A phenylalanine in a loop is the most distinctive residue of this site on the anti-sigma factor antagonist from Micromonosporaceae. Acidic residues lie to one side of it and largely nonpolar helical surface to the other. All structures and outcomes here come from computation, and none is measured.

Target: MTDHSLTVTTRAVGERVAVLTVSGEIDRASREVLATAAADVLEQGRHRLVLDLTGLEFCDSSGLSLFVELHRRTLALAGGLRLGGARPLVATVILATSLDRLLRLHPTADAAVDAALRDD

Starting minibinder, 75 residues: SEEEERLREIFELVRRTLVVLRRFFRAQGDEEMVQRITRILRESDDFDEDEIEEFLSEFDEIAREAKEVMERANQ

Folding the sequences together gives this model.
Amino acid sequence: MTDHSLTVTTRAVGERVAVLTVSGEIDRASREVLATAAADVLEQGRHRLVLDLTGLEFCDSSGLSLFVELHRRTLALAGGLRLGGARPLVATVILATSLDRLLRLHPTADAAVDAALRDD
Amino acid sequence: SEEEERLREIFELVRRTLVVLRRFFRAQGDEEMVQRITRILRESDDFDEDEIEEFLSEFDEIAREAKEVMERANQ
Repeated sequence: MTDHSLTVTTRAVGERVAVLTVSGEIDRASREVLATAAADVLEQGRHRLVLDLTGLEFCDSSGLSLFVELHRRTLALAGGLRLGGARPLVATVILATSLDRLLRLHPTADAAVDAALRDD
Repeated sequence: SEEEERLREIFELVRRTLVVLRRFFRAQGDEEMVQRITRILRESDDFDEDEIEEFLSEFDEIAREAKEVMERANQ
């Protein structure tokens, strides 16, 4: 691992949930990888997004901006955004915002998925 | 505008995050970083869009340094 790369894989859960598993670092150069993967699942009609942050090592302001954009897009489509499994540094960066529904942070990706399935 | 409202949302998010990072660096004993964060938070009260972009760039630098500190602590 010689640079700040980002890998995103997706999987469907039930009819309305997509889980995006994020590994590496989100910054200005790499955020497009996540943005494109998210746009693809939203276009397929899965509007309840869960970001599995278990493999995410770093997130800067461009990544936070993308999370805000995804929150807005999913709400506009009657869905929602949930985050799970953030490592300590990433959790520290995000936790200041967990007091509102924008960045709903769960202890694990599985908890976030369970919550996304129960949204209604 | 919608773009301006989005930039303002991120700005407020990052300001709250800097308060948390200040506590982190205070616990590390890094008084220079504590003063740096205090200064940029104080100066940010009335930033326009161009100033917000520079503020976000400074946040990104600080966040990267916090990552490096945490990585050293894990060694």

The binder docks through helices 1 and 3, with helix 3 crossing that phenylalanine, the target's F58. Swaps always refer to the binder, and each variant is built on and compared with the best design so far.

## Variant 1

L13T/M70G is predicted to be a strongly affinity-reducing change. In the starting design, L13 on helix 1 rests against the target's L64 and T97, and M70 on helix 3 against its P88 and L89. The variant has no reliable docked structure. Both swaps remove nonpolar surface and glycine can loosen a helix, so either could be responsible.

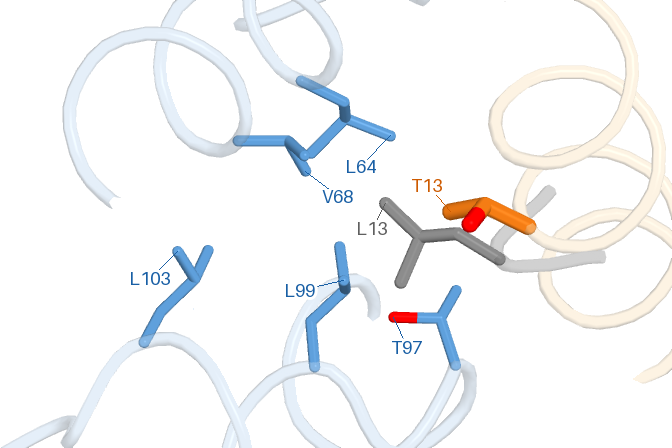
L13T near target L64, T97 and L99, with the old side chain gray, the new one orange and target residues blue. Here and below, any dashes link polar atoms that lie close in one sampled model; only those that persist from model to model count as bonds in the text.

## Variant 2

Under R16K/A63L, predicted affinity moves sharply upward. Binder A63 meets only the target's F58, whereas leucine also reaches its L89 and V93. On helix 1, K16 gives up arginine's salt bridge to target D100, and T17 trades a backbone hydrogen bond to target V93 for packing against its A96. Better filling of the hydrophobic patch is the likeliest explanation, though neither swap is tested alone. Both carry forward.

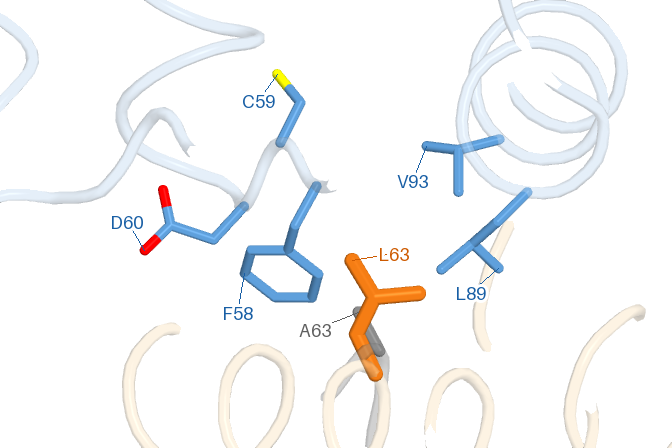
A63L beside target F58, L89 and V93.

## Variant 3

When L13A/E53Y/D60E/R64V is introduced, modelled binding is greatly weakened, with no dependable pose. Previously, binder L13 lies against target T97 and L99, binder D60 hydrogen-bonds to target S61, and binder R64 pairs with target E25 and D27. Alanine has little reach and valine cannot form salt bridges, so there are several plausible causes.

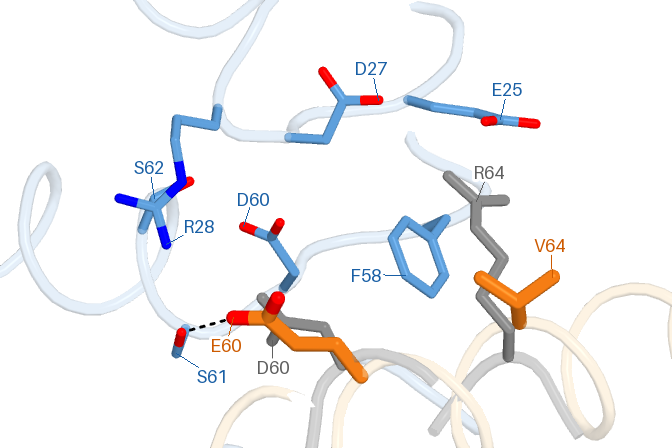
D60E and R64V near target E25, D27, F58 and S61.

## Variant 4

Calculations indicate that E9A/K67R disfavors complex formation. Binder A9 loses glutamate's salt bridge to target R72. Binder R67 keeps lysine's pairing with target E25 and adds one with E57, still lying against F58 and L89. The added charge pair does not bring a net gain, and the blame cannot be divided.

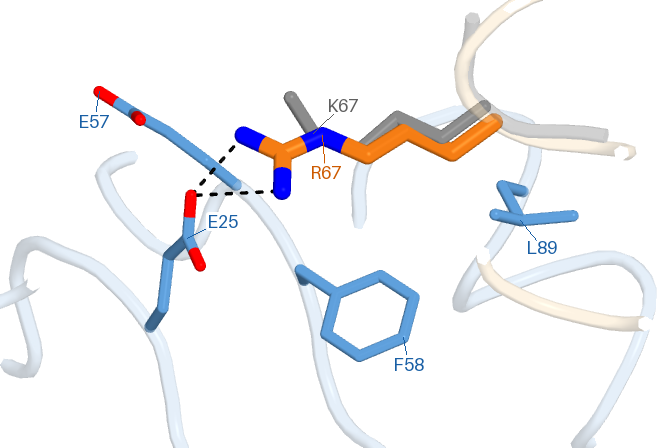
K67R among target E25, E57, F58 and L89.

## Variant 5

E9W/L13T/T17Q/R64Q is computed to reduce affinity severely, and the complex no longer models convincingly. Polar side chains now occupy binder positions 13 and 17, which faced the target's V93, A96, T97 and L99. The charges that paired with its R72, E25 and D27 also disappear, so both packing and electrostatics may suffer.

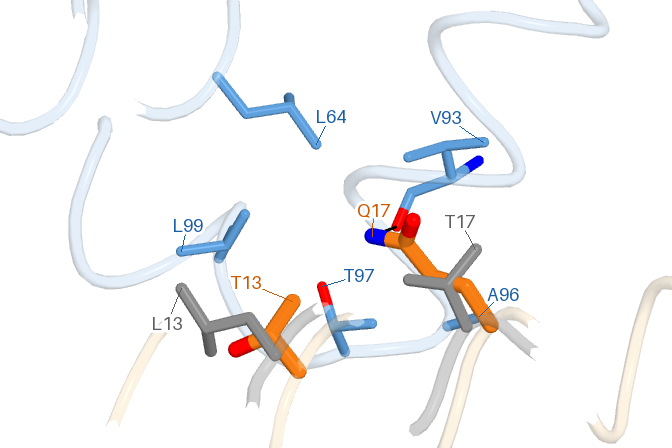
T17Q and L13T near target V93, A96, T97 and L99.

## Variant 6

Under E53D/D60N, expected affinity falls. Binder D60 sits close to the target's own D60, so removing its charge looks attractive, and asparagine keeps the hydrogen bonds to target S61. The shorter binder D53 loses only a marginal touch on target R28. These contacts do not explain the decline.

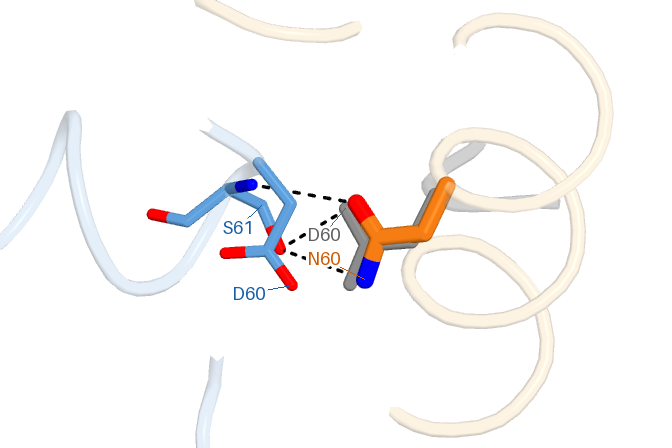
D60N beside target D60 and S61.

## Variant 7

With T17V/L63V, predicted binding improves. Binder V17 meets target V93 and A96 as threonine did, but with a methyl replacing the hydroxyl. Binder V63 keeps target F58 and L89 while losing V93. A better nonpolar match at position 17 is a reasonable inference. The pair carries forward.

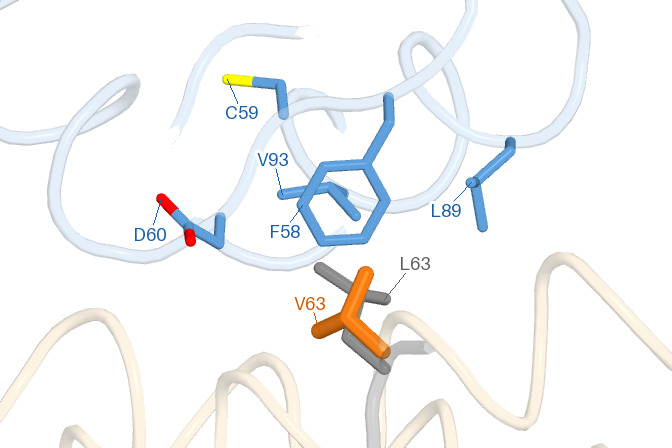
L63V facing target F58, L89 and V93.

## Variant 8

Calculations indicate that E9A/V20I/L56A/K67R heavily disfavors the complex, leaving its arrangement uncertain. Beyond the pair from variant 4, it enlarges binder V20, which rests on target A96, and trims binder L56, which covers target S61. Crowding at one spot or lost cover at the other could deepen the damage.

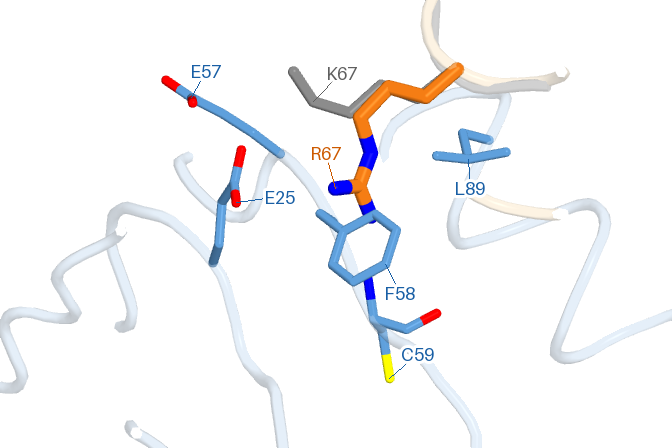
K67R laid onto the earlier design's pose, near target E25, E57, F58 and L89.

## Variant 9

E5R/R6A/E58A/F59Y is predicted to be affinity-neutral, and is not kept. Binder positions 5 and 58 have no lasting target contact before or after, and A6 removes a positive charge near target R72. Binder Y59 stays against target S61 but loses phenylalanine's contact with target D60.

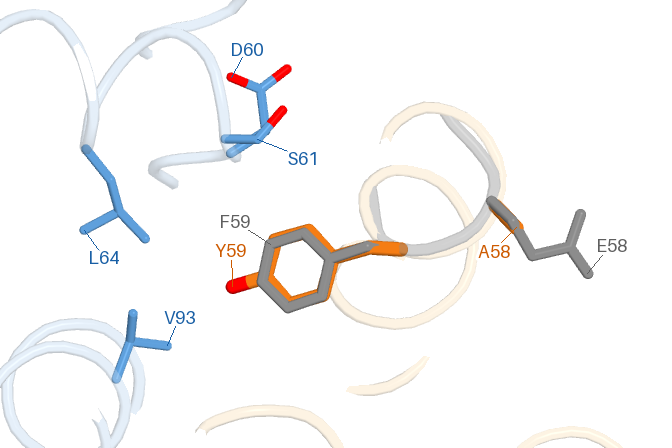
F59Y and E58A, with target D60, S61 and L64.

## Variant 10

Under F59L/V63R, computed affinity drops steeply and no trustworthy pose remains. Binder position 59 loses the ring that lay against target D60 and S61. Arginine at 63 brings a long, charged side chain to where valine met target F58 and L89, probably a poor match, although F59L may contribute.

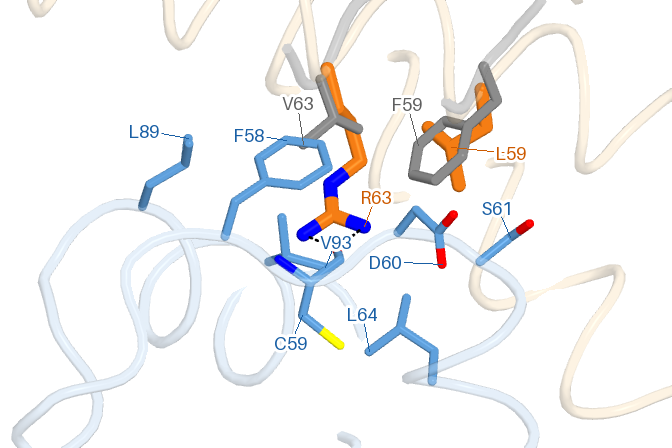
V63R and F59L near target F58, S61, L89 and V93.

## Variant 11

When V17I/M70Q is introduced, modelled binding weakens. Binder I17 adds target T97 to valine's contacts, and binder Q70 keeps methionine's contact with target L89 while hydrogen-bonding to its backbone. Binder K16 also pairs with target D100, but binder V63 comes away from target L89. The additions may come at the expense of the central fit.

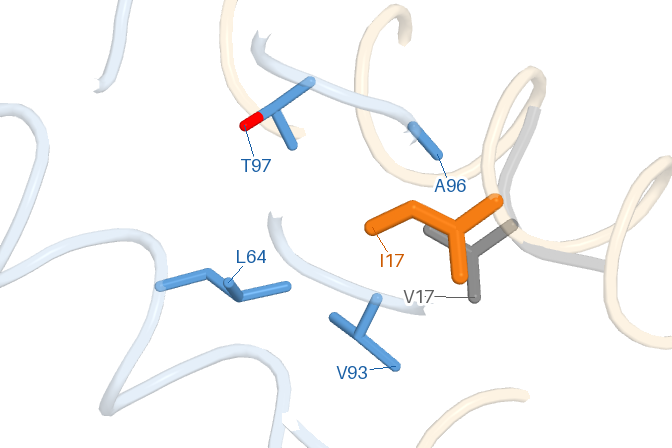
V17I near target V93, A96 and T97.

## Variant 12

Calculations indicate that E4D/E9I/F59Y/V63L favors complex formation. Binder L63 regains target V93 alongside F58 and L89, and Y59 lies against target S61. Binder D4 stays clear of the target, and I9 merely grazes target R72, giving up the salt bridge. Restored leucine packing is a plausible driver, which would also point to T17V as the useful half of variant 7. All four swaps carry forward.

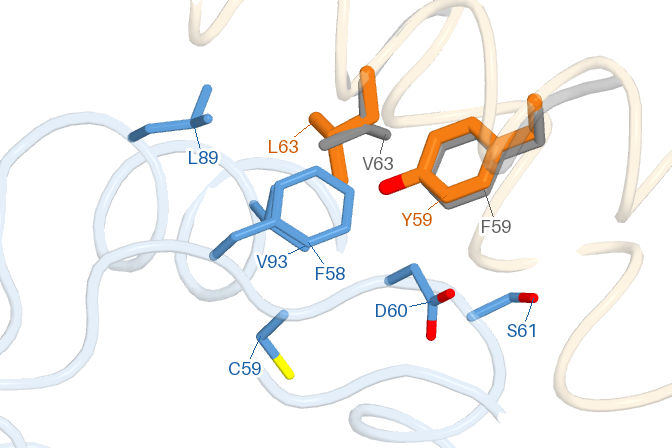
V63L and F59Y near target F58, S61, L89 and V93.

## Variant 13

E32A/L56I is expected to be affinity-neutral, and is set aside. Binder position 32, on helix 2, is away from the interface. Binder I56 only brushes target S61 where leucine rested against it, so this contact seems to tolerate some loosening.

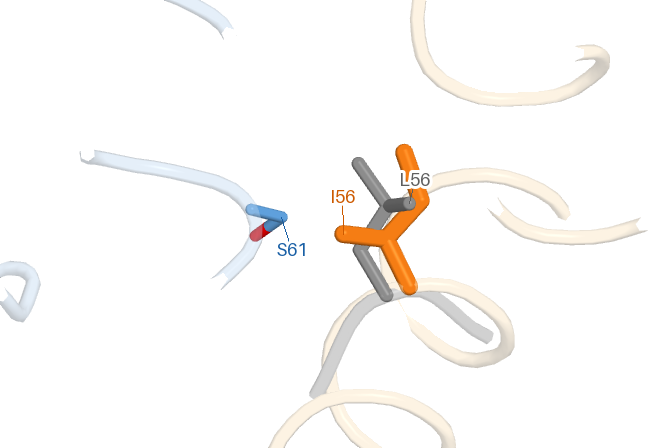
L56I beside target S61.

## Variant 14

Under D60N/L63F, predicted affinity plunges, with no credible docked structure. The binder loses its charge next to target S61 and puts a rigid ring where leucine fitted among target F58, L89 and V93. Crowding may compound whatever D60N costs.

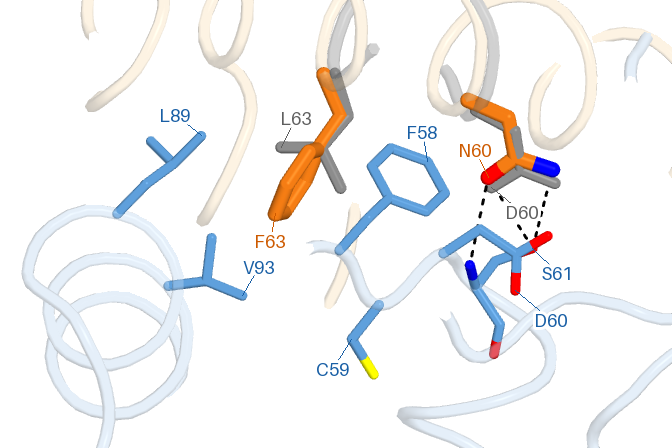
L63F and D60N near target F58, S61, L89 and V93.

## Variant 15

When L21F/S57D is introduced, modelled binding is essentially unchanged, and the pair is dropped. Neither original residue holds a steady target contact. Now binder F21 reaches target L89, T92 and V93, and binder D57 forms a salt bridge with target R28. Binder L63 loses target V93, however, which may offset the gains.

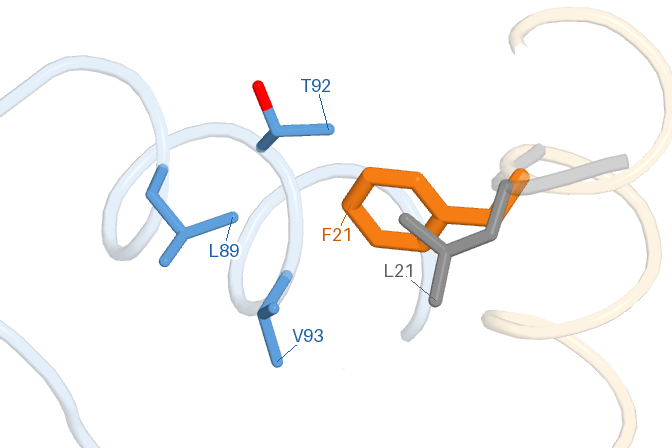
L21F against target L89, T92 and V93.

## Variant 16

Calculations indicate that R6A/I9E is neutral toward complex formation, so neither swap stays. Binder A6 loses glancing contacts with target E69 and R72, while E9 restores the salt bridge to target R72. That bridge appears to be worth little here, casting some suspicion on K67R in variant 4.

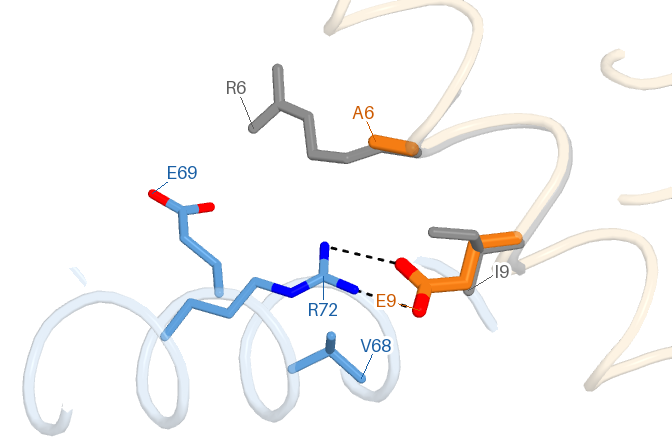
I9E and R6A near target V68, E69 and R72.

## Variant 17

F11A/E71D is predicted to leave affinity about level, and is not adopted. Neither binder position, on helices 1 and 3 respectively, engages the target consistently before or after, which fits the result.

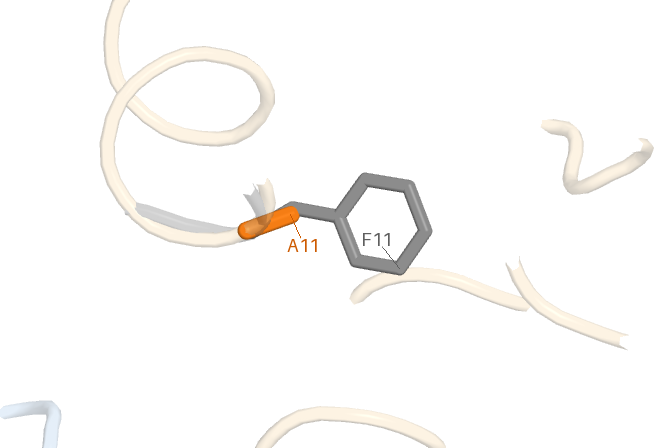
F11A, with no target residue close enough to draw.

## Variant 18

Under V20L/L63F, computed affinity moves downward. Binder L20 still meets target A96, and binder F63 meets target F58, L89 and V93, just as the smaller residues did. Extra bulk finds no new partners at either position and may strain the fit. With variant 14, this suggests phenylalanine is too large at 63, though it is never tested alone.

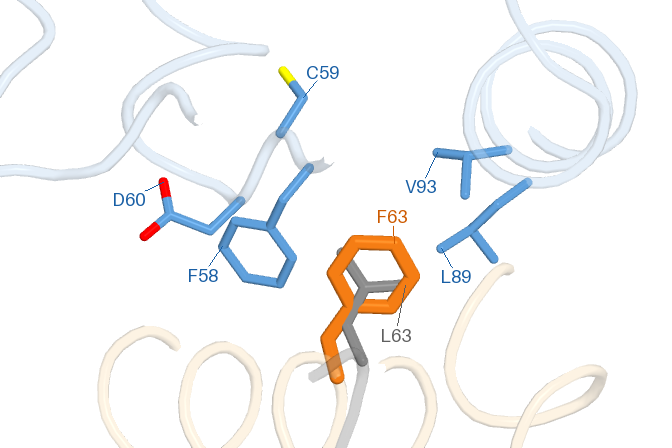
L63F among target F58, L89 and V93.

## What the target wants

The best design overall is variant 12, which carries E4D/E9I/R16K/T17V/F59Y/A63L relative to the start. It is predicted to bind far better, with a confidently modelled interface.

Final sequence: SEEDERLRIIFELVRKVLVVLRRFFRAQGDEEMVQRITRILRESDDFDEDEIEEFLSEYDEILREAKEVMERANQ

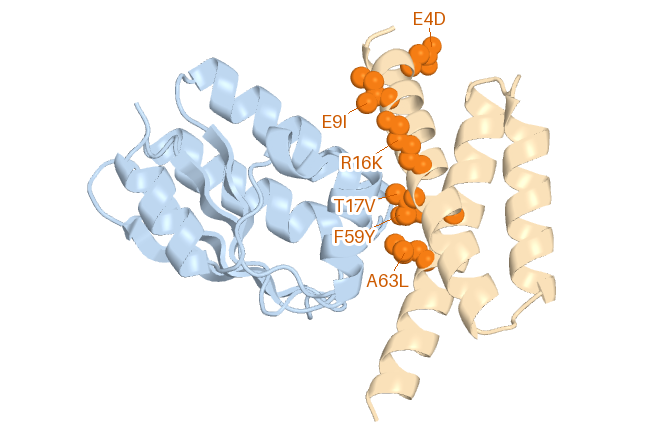
The final complex, with the target pale blue, the binder pale orange and side chains that differ from the start as orange spheres.

The predictions favor a hydrophobic center of moderate bulk. Binder position 63 appears best as leucine, spanning target F58, L89 and V93. Helix 1 extends that surface with L13 against target T97 and L99, V17 against V93, and V20 against A96. On helix 3, binder M70 covers target L89, while L56 and an aromatic ring at 59 cover target S61.

Around that center, the favored designs keep binder D60 hydrogen-bonded to target S61 despite the nearby like charge. They also keep binder R64 paired with target E25 and D27, and binder K67 with target E25. Salt bridges to target R72 and D100 look dispensable.

Because swaps always come in groups, the cautions are inferences. The predictions argue against small or polar residues at binder position 13, arginine or phenylalanine at 63, more bulk at 17 or 20, and replacing D60, R64, K67 or M70. Extra contacts at the rim do not by themselves raise predicted affinity.